User: The target is a pentatricopeptide repeat-containing protein, At5g43790-like, from Rutidosis leptorrhynchoides, possibly just one domain of it: MISGLASHGRCKEAIELFERMERCDLKPDEKTMTAVLSACRNMGWIDEGLSYFDKIKKVYKFRPTVQHYGCVVDLLARAGRLDDAEKFIKLMPVEPDAVLWRSLIWGCKVHGDTYRLERLIKHVEGLEIDDYDDCGTYVLLGNVLLGY

The starting design is a 68-residue minibinder: SMRAMVRRKARILIRLIPRLYRIAPQGFKQELRDLLREAKEVERTASLRGLITALKKFISIARRMEAQ

Backbone model:
């Protein structure tokens, strides 16, 4: 229910439904929190998204997943909070996947952070990730360097 | 400066081409070797038009590879 609402741009309704869930003492699981964070990401609700992310460990007592980190990093990158996005990546308990790095690189391009963009591309070049070395990734990187 | 920016982007492209080469089918490998030489020339000359041309070729090759 909640994840479907977030996917279709009814993000505010998803958050409201989640908050009603909380008031009824229903414990959210990993997928519920992914939907909530995705809604915050799509709405640009930075403070709310960070607050919900903190609750995962502090209130609900489970480890944030790669998807939870990905939602927050994407949220921060879209908002131009690129320093904060990189700080979040450094706190991850596992290595970021290619999707996460592409989100940050795209955020740097959109917000004109050219020096960070060049540093991130150089960092990604050094990673040995077979799934990252696909043709679509190089189309993206080429377009980022071209400046579109 | 503009010339410094062109050189930086050319250096990045020079490092990306060998990675695309490793996954390239044999039919694309000559184009990528030629592009690598072209990218090194762009780094040396700091030509903005040269950079744009080389980047467009890189994107085109990657897209054509993706379509296969």
């Amino acid at each position: 229910m909640i994840s479907g609402l977030a996917s279709h741009g009814r993000c505010k309704e998803a958050i409201e439904l989640f908050e009603r869930m909380e008031r009824c003492d229903l414990k959210p699981d990993e997928k519920t929190m992914t939907a909530v964070l995705s809604a915050c990401r799509n709405m640009g609700w930075i403070d709310e998204g960070l607050s919900y992310f903190d609750k995962i460990k502090k209130v609900y007592k489970f480890r944030p997943t790669v998807q939870h980190y990905g939602c927050v990093v994407d949220l921060l990158a879209r908002a131009g909070r690129l320093d904060d996005a990189e700080k979040f990546i450094k706190l991850m308990p596992v290595e970021p996947d290619a999707v996460l790095w592409r989100s940050l690189i795209w955020g740097c391009k959109v917000h004109g952070d050219t020096y960070r963009l060049e540093r991130l591309i150089k960092h990604v070049e050094g990673l040995e990730i077979d799934d990252y070395d696909d043709c679509g990734t190089y189309v993206l990187l080429g377009n980022v360097l071209l400046g579109y | 400066s503009m010339r410094a920016m062109v050189r930086r982007k050319a250096r990045i492209l020079i490092r990306l081409i060998p990675r695309l080469y490793r996954i390239a089918p044999q039919g694309f490998k000559q184009e990528l070797r030629d592009l690598l030489r072209e990218a090194k020339e762009v780094e040396r000359t700091a030509s903005l038009r040269g950079l744009i041309t080389a980047l467009k070729k890189f994107i085109s090759i990657a897209r054509r590879m993706e379509a296969q």

Where do they meet?

Reply: Binder helices 1 and 3 lie against the target's C-terminal region. Residues numbered above 100 here are the target's, and the rest are the binder's. On helix 1, Arg8 and Arg15 form salt bridges with target Glu118 and Glu125, respectively. Helix 3 runs along the target from Cys135 to Leu146, and both helices touch Tyr138 and Leu145. All structures and binding outcomes here are computed, with no experiment behind them.

User: Call the best design so far the reference. Does p.Lys9Val/p.Ile12Asn/p.Leu16Val strengthen its binding to the target?

Reply: No, predicted binding gets much weaker. On helix 1, Lys9 hydrogen-bonds to the backbone of target Leu145, Ile12 sits against Glu118, Ile121 and Leu145, and Leu16 meets Leu141. The variant has no reliable pose, so its contacts are unknown. A polar asparagine and a shorter side chain at 16 may cover this largely hydrophobic patch poorly.

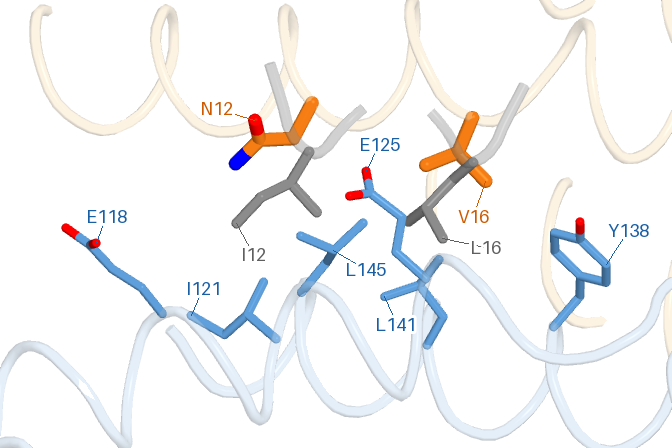
The p.Leu16Val/p.Ile12Asn edits, with old side chains gray and new ones orange, beside target Glu118, Ile121, Leu141 and Leu145 in blue. Only one of the repeated predictions is pictured each time, with dashes for its possible hydrogen bonds; a bond that most other predictions lack is treated as absent in the text.

User: Which better describes p.Ile52Glu/p.Ala62Tyr/p.Met65Leu/p.Glu66Thr: a stronger binder than the reference, or a weaker one?

Reply: A far weaker one, as modelled. Along helix 3, Ile52 touches target Leu146, Ala62 fits against Tyr138 and Val139, and Met65 and Glu66 meet Cys135. Tyrosine may be too bulky for the alanine's place, though the variant cannot be positioned well enough to tell.

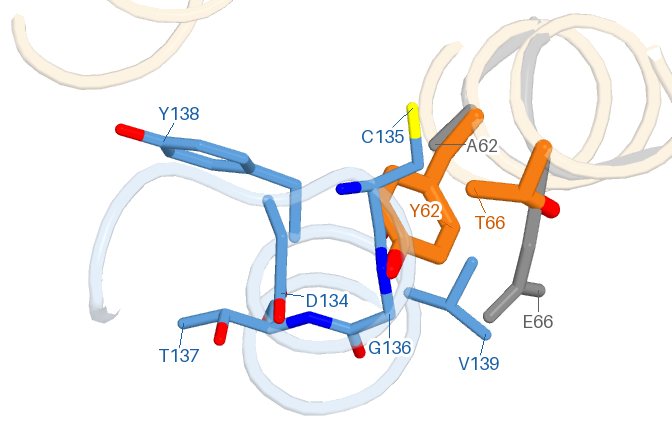
The p.Ala62Tyr/p.Glu66Thr edits, overlaid on the reference pose near target Cys135, Tyr138 and Val139.

User: In which direction does p.Ile12Val/p.Arg22Glu/p.Ile59Tyr/p.Ala62Glu push binding?

Reply: Sharply downward in the prediction, leaving no dependable pose. In the reference, Arg22 has no steady partner, while Ile59 lies over target Gly142 and Asn143. Crowding at 59, a charge beside target Val139 at 62, or reduced hydrophobic bulk at 12 could each contribute.

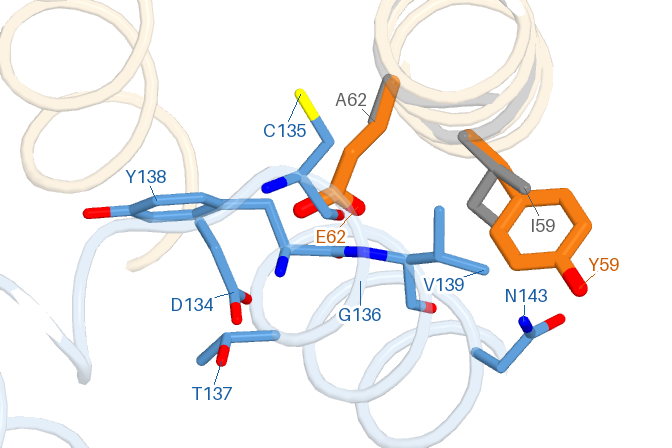
The p.Ile59Tyr/p.Ala62Glu edits, overlaid on the reference pose near target Tyr138, Val139 and Asn143.

User: Will p.Arg15Glu/p.Met65Phe let the binder engage the target more strongly?

Reply: No, it is expected to engage less strongly. Arg15 pairs with target Glu125, so glutamate probably turns attraction into repulsion. The new contacts are uncertain, however, and a rigid ring replacing Met65 beside target Cys135 may also matter.

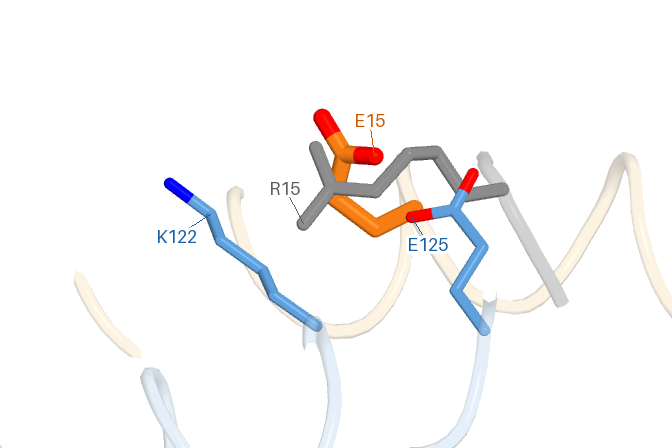
The p.Arg15Glu edit beside target Lys122 and Glu125.

User: Does p.Arg19Lys/p.Leu55Arg/p.Ile59Glu/p.Glu66Arg make this binder stickier?

Reply: No, it is predicted to be less sticky, with an unsettled pose. Arg19 hydrogen-bonds to target Tyr138 and the backbone of Glu125, a double link that lysine may not reproduce. Leu55 rests on target Leu145 and Leu146, and putting charges there and at Ile59 plausibly spoils hydrophobic packing. The effect of reversing the charge at 66 cannot be separated out.

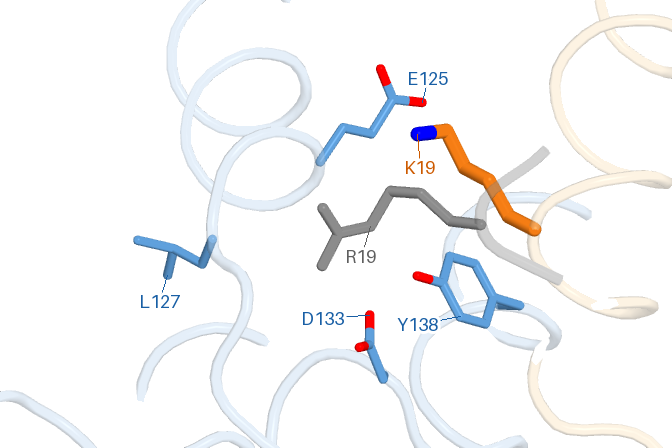
The p.Arg19Lys edit among target Glu125, Leu127, Asp133 and Tyr138.

User: Is this a worse binder than the reference after p.Arg15Glu/p.Arg63Ala?

Reply: Yes, it is computed to bind worse, and its placement is unclear. Alanine removes most of the side chain that touches target Val139, while position 15 again loses the charge that pairs with Glu125. Two setbacks sharing p.Arg15Glu suggest that the salt bridge matters, though neither isolates it.

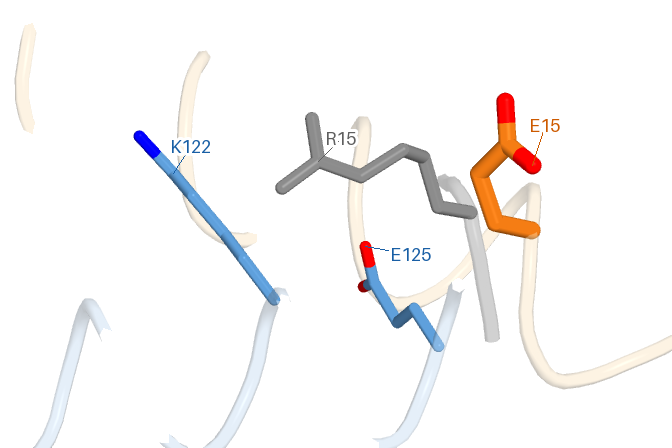
The p.Arg15Glu edit with target Lys122 and Glu125.

User: Does p.Leu20Phe/p.Leu55Met strengthen binding?

Reply: No, modelled binding gets weaker. Leu20 on helix 1 contacts target Tyr138, and Leu55 on helix 3 contacts Leu145 and Leu146. Both replacements remain hydrophobic, and without a trustworthy new pose the contacts do not explain the loss.

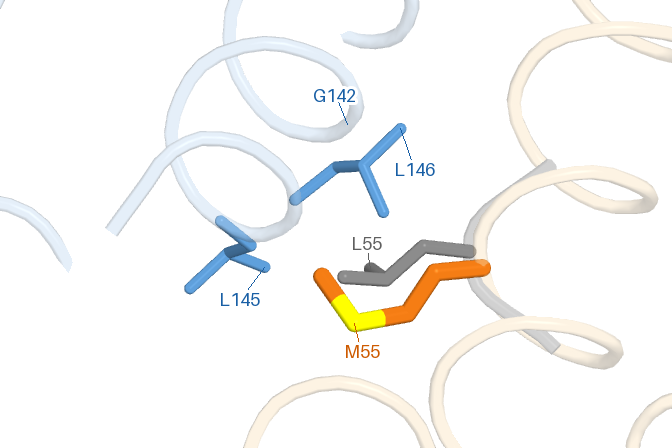
The p.Leu55Met edit beside target Gly142, Leu145 and Leu146.

User: Is the p.Thr53Ile/p.Leu55Ile/p.Phe58His variant a stronger binder than the reference, or a weaker one?

Reply: A weaker one, by prediction, with no well-defined pose. Thr53 makes no lasting target contact, but Phe58 covers target Tyr138 and Gly142. Glycine leaves room for a large ring, which the smaller, more polar histidine may fill less well. Isoleucine at 55 also branches closer to the backbone, possibly altering the fit.

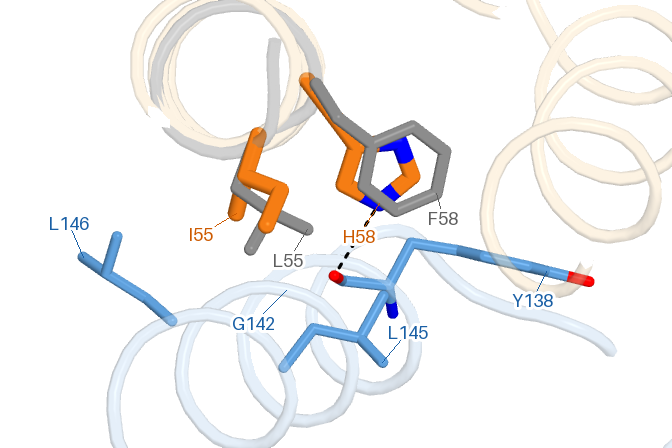
The p.Leu55Ile/p.Phe58His edits beside target Tyr138, Gly142, Leu145 and Leu146.

User: Which way does p.Arg19Tyr/p.Leu20Ile/p.Leu55Gly/p.Arg63Thr push binding?

Reply: Steeply downward, as computed. Glycine offers no side chain to target Leu145 and Leu146 and tends to destabilize helices. The other edits replace Arg19's hydrogen-bonding group and reshape the side chains facing target Tyr138 and Val139. No firm pose emerges, so these remain possible causes.

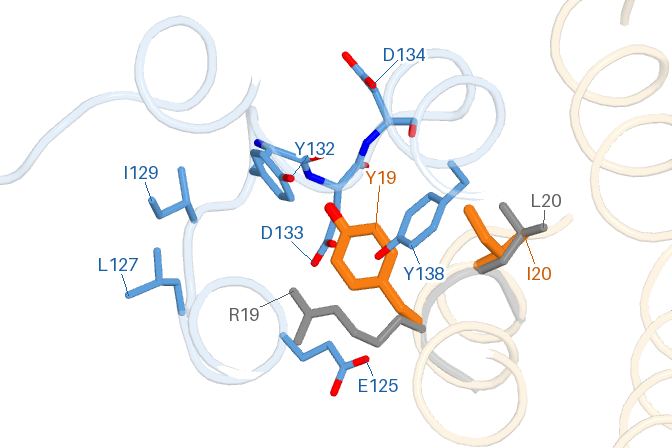
The p.Arg19Tyr/p.Leu20Ile edits, overlaid on the reference pose near target Glu125, Asp133 and Tyr138.

User: Will p.Ile12Met/p.Arg19Tyr let the binder hold the target more strongly?

Reply: No, less strongly, according to the prediction, and the new contacts are unresolved. Methionine is more flexible than the isoleucine lying against target Ile121 and Leu145. Tyrosine lacks arginine's charge and multiple hydrogen-bond donors, so it may suit the space between target Glu125 and Tyr138 less well.

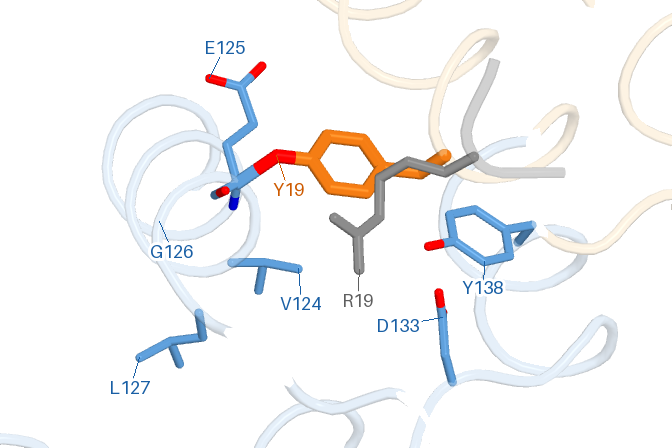
The p.Arg19Tyr edit among target Glu125, Leu127, Asp133 and Tyr138.

User: Does p.Arg19Tyr/p.Ala62Asp/p.Glu66His make it stickier?

Reply: No, far less sticky in the model, with no credible placement. Besides replacing Arg19 and changing a neighbour of target Cys135, this trial puts a carboxylate where Ala62 meets Tyr138 and Val139. Every trial that has enlarged Ala62 has fared much worse, suggesting a tight spot, although other edits always come along.

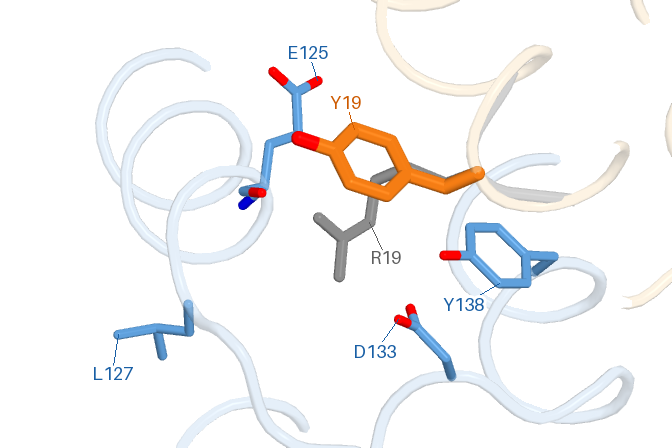
The p.Arg19Tyr edit, overlaid on the reference pose near target Glu125 and Tyr138.

User: The reference is still the starting design, then. Is the binder worse after p.Leu20Phe/p.Ile52Gln/p.Met65Arg?

Reply: No, it is predicted to bind better, and all three edits enter the reference. Phe20 keeps leucine's contact with target Tyr138 and also reaches Cys135. Gln52 still touches Leu146 and Arg65 still touches Cys135, while binder Ile12 loses contact with Glu118.

The ring's wider coverage may help, but no edit is isolated. Since p.Leu20Phe also appears in the weaker variant with p.Leu55Met, that earlier loss may stem from changing Leu55.

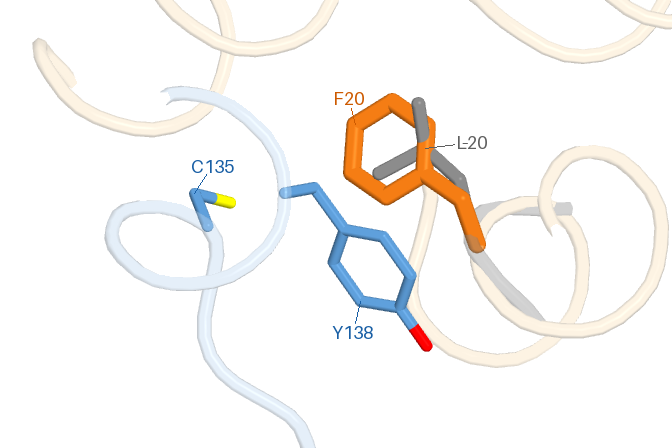
The p.Leu20Phe edit beside target Cys135 and Tyr138.

User: Does p.Lys9Gly/p.Leu48Glu strengthen binding?

Reply: Yes, it strengthens predicted binding, and both edits carry forward. In the outgoing reference, Lys9 lies against target Leu145 and Tyr148 and hydrogen-bonds to their backbones, whereas Gly9 only grazes them. Position 48 on helix 3 has no consistent target contact before or after.

Elsewhere, binder Met5 and Ile12 gain contacts with Tyr148, Ile12 regains Glu118, and Lys56 loses its packing against Leu146. Removing the lysine at 9 may let the target's end settle against helix 1, though Glu48 could contribute indirectly.

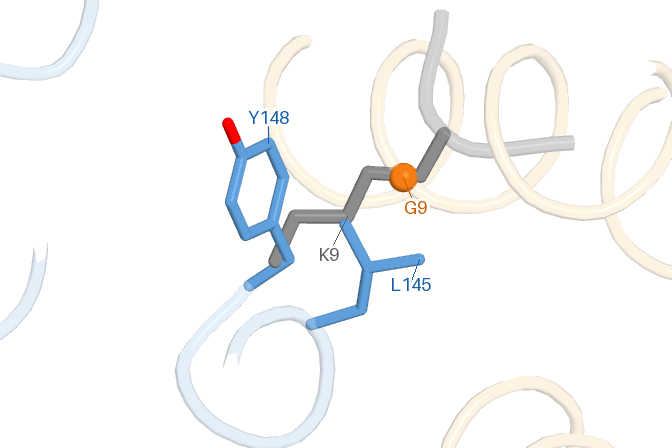
The p.Lys9Gly edit beside target Leu145 and Tyr148.

User: Which describes p.Leu55Ile/p.Phe58His/p.Arg63Glu/p.Glu66Leu: stronger than the reference, or weaker?

Reply: Much weaker, as modelled, and the pose is indeterminate. Arg63 and Glu66 normally meet target Val139 and Cys135. The edits at 55 and 58 repeat a pair from an earlier weaker variant, which points toward disturbed packing against target Leu145, Leu146 and Tyr138.

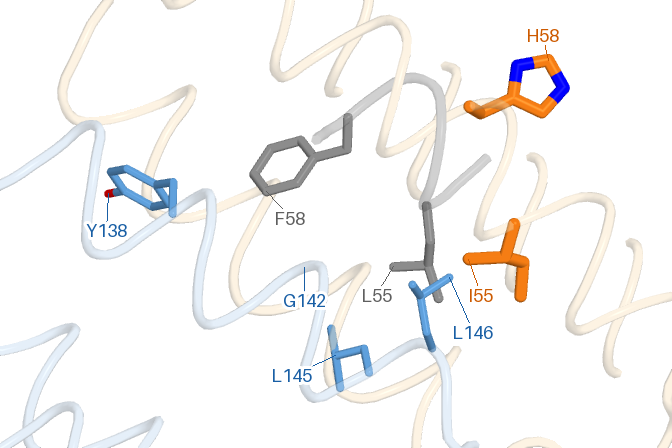
The p.Phe58His/p.Leu55Ile edits, overlaid on the reference pose near target Tyr138, Gly142, Leu145 and Leu146.

User: In which direction does p.Lys56Glu/p.Phe58Glu move binding?

Reply: Far downward in the prediction, so the reference stays. Lys56 only brushes target Leu146, while Phe58 rests against Tyr138. Trading that aromatic ring for a charge that prefers water seems the likelier cause, but there is no reliable new pose to confirm it.

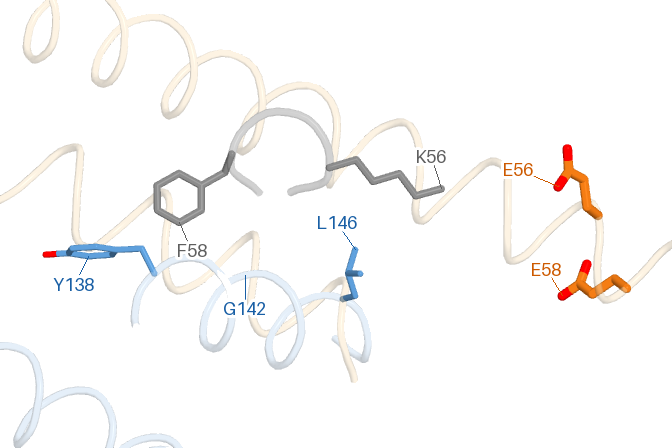
The p.Phe58Glu/p.Lys56Glu edits, overlaid on the reference pose near target Tyr138, Gly142 and Leu146.

User: Will p.Arg49Glu/p.Lys56Tyr/p.Arg63Glu/p.Glu66Lys let the binder engage more strongly?

Reply: Yes, more strongly, as computed, and all four helix 3 edits join the reference. Tyr56 lies against target Leu146, which lysine hardly reaches. Glu63 and Lys66 keep the contacts with Val139 and Cys135 despite their reversed charges, and position 49 still has no steady partner.

Binder Gln52 moves a hydrogen bond from the backbone of target Leu146 to that of Gly147, while Ile12 loses Tyr148. Extra hydrophobic cover from Tyr56 is a plausible benefit, but it cannot be separated from the charge changes.

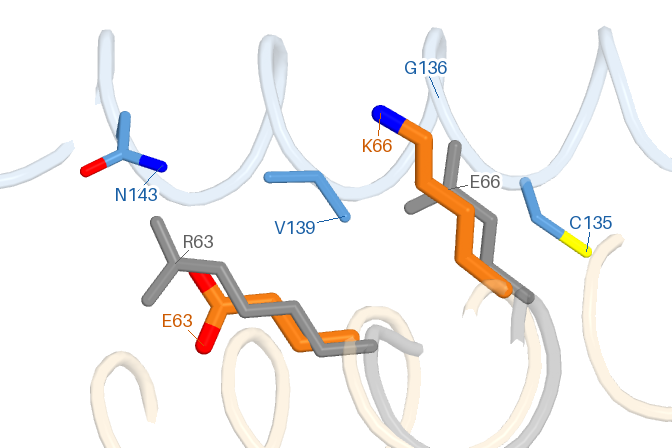
The p.Glu66Lys/p.Arg63Glu edits beside target Cys135, Gly136, Val139 and Asn143.

User: Which design is best overall?

Reply: The current reference, which is predicted to bind far better than the start. It carries p.Lys9Gly/p.Leu20Phe/p.Leu48Glu/p.Arg49Glu/p.Ile52Gln/p.Lys56Tyr/p.Arg63Glu/p.Met65Arg/p.Glu66Lys.

Its sequence is: SMRAMVRRGARILIRLIPRFYRIAPQGFKQELRDLLREAKEVERTASEEGLQTALYKFISIAERRKAQ

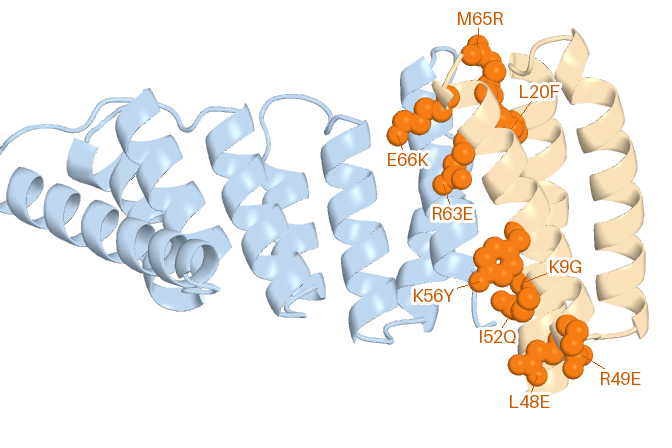
The whole final complex, with the target pale blue, the binder pale orange and side chains that differ from the start as orange spheres.

User: What does this target want from a binder?

Reply: The predictions favor hydrophobic cover over target Tyr138, Leu141, Gly142, Leu145 and Leu146. The binder supplies it through aliphatic Ile12, Leu16, Ile23, Leu55 and Ile59, aromatic Phe20, Tyr56 and Phe58, and a small Ala62. Alongside, they favor arginines at 8 and 15 for target Glu118 and Glu125, and at 19 for the Glu125 backbone and Tyr138.

At the target's end, the best design has glycine at 9, Met5 and Leu51 against Tyr148, and Gln52 hydrogen-bonding to the backbones of Gly147 and Tyr148. Binder positions 63, 65 and 66 accept long, charged side chains.

Because edits always come in groups, preferences at single positions are inferences. With that limit, the predictions favor avoiding an acid at 15, replacements for Ile12, Arg19, Leu55 or Ile59, polar residues at 58, and bulk or charge at 62.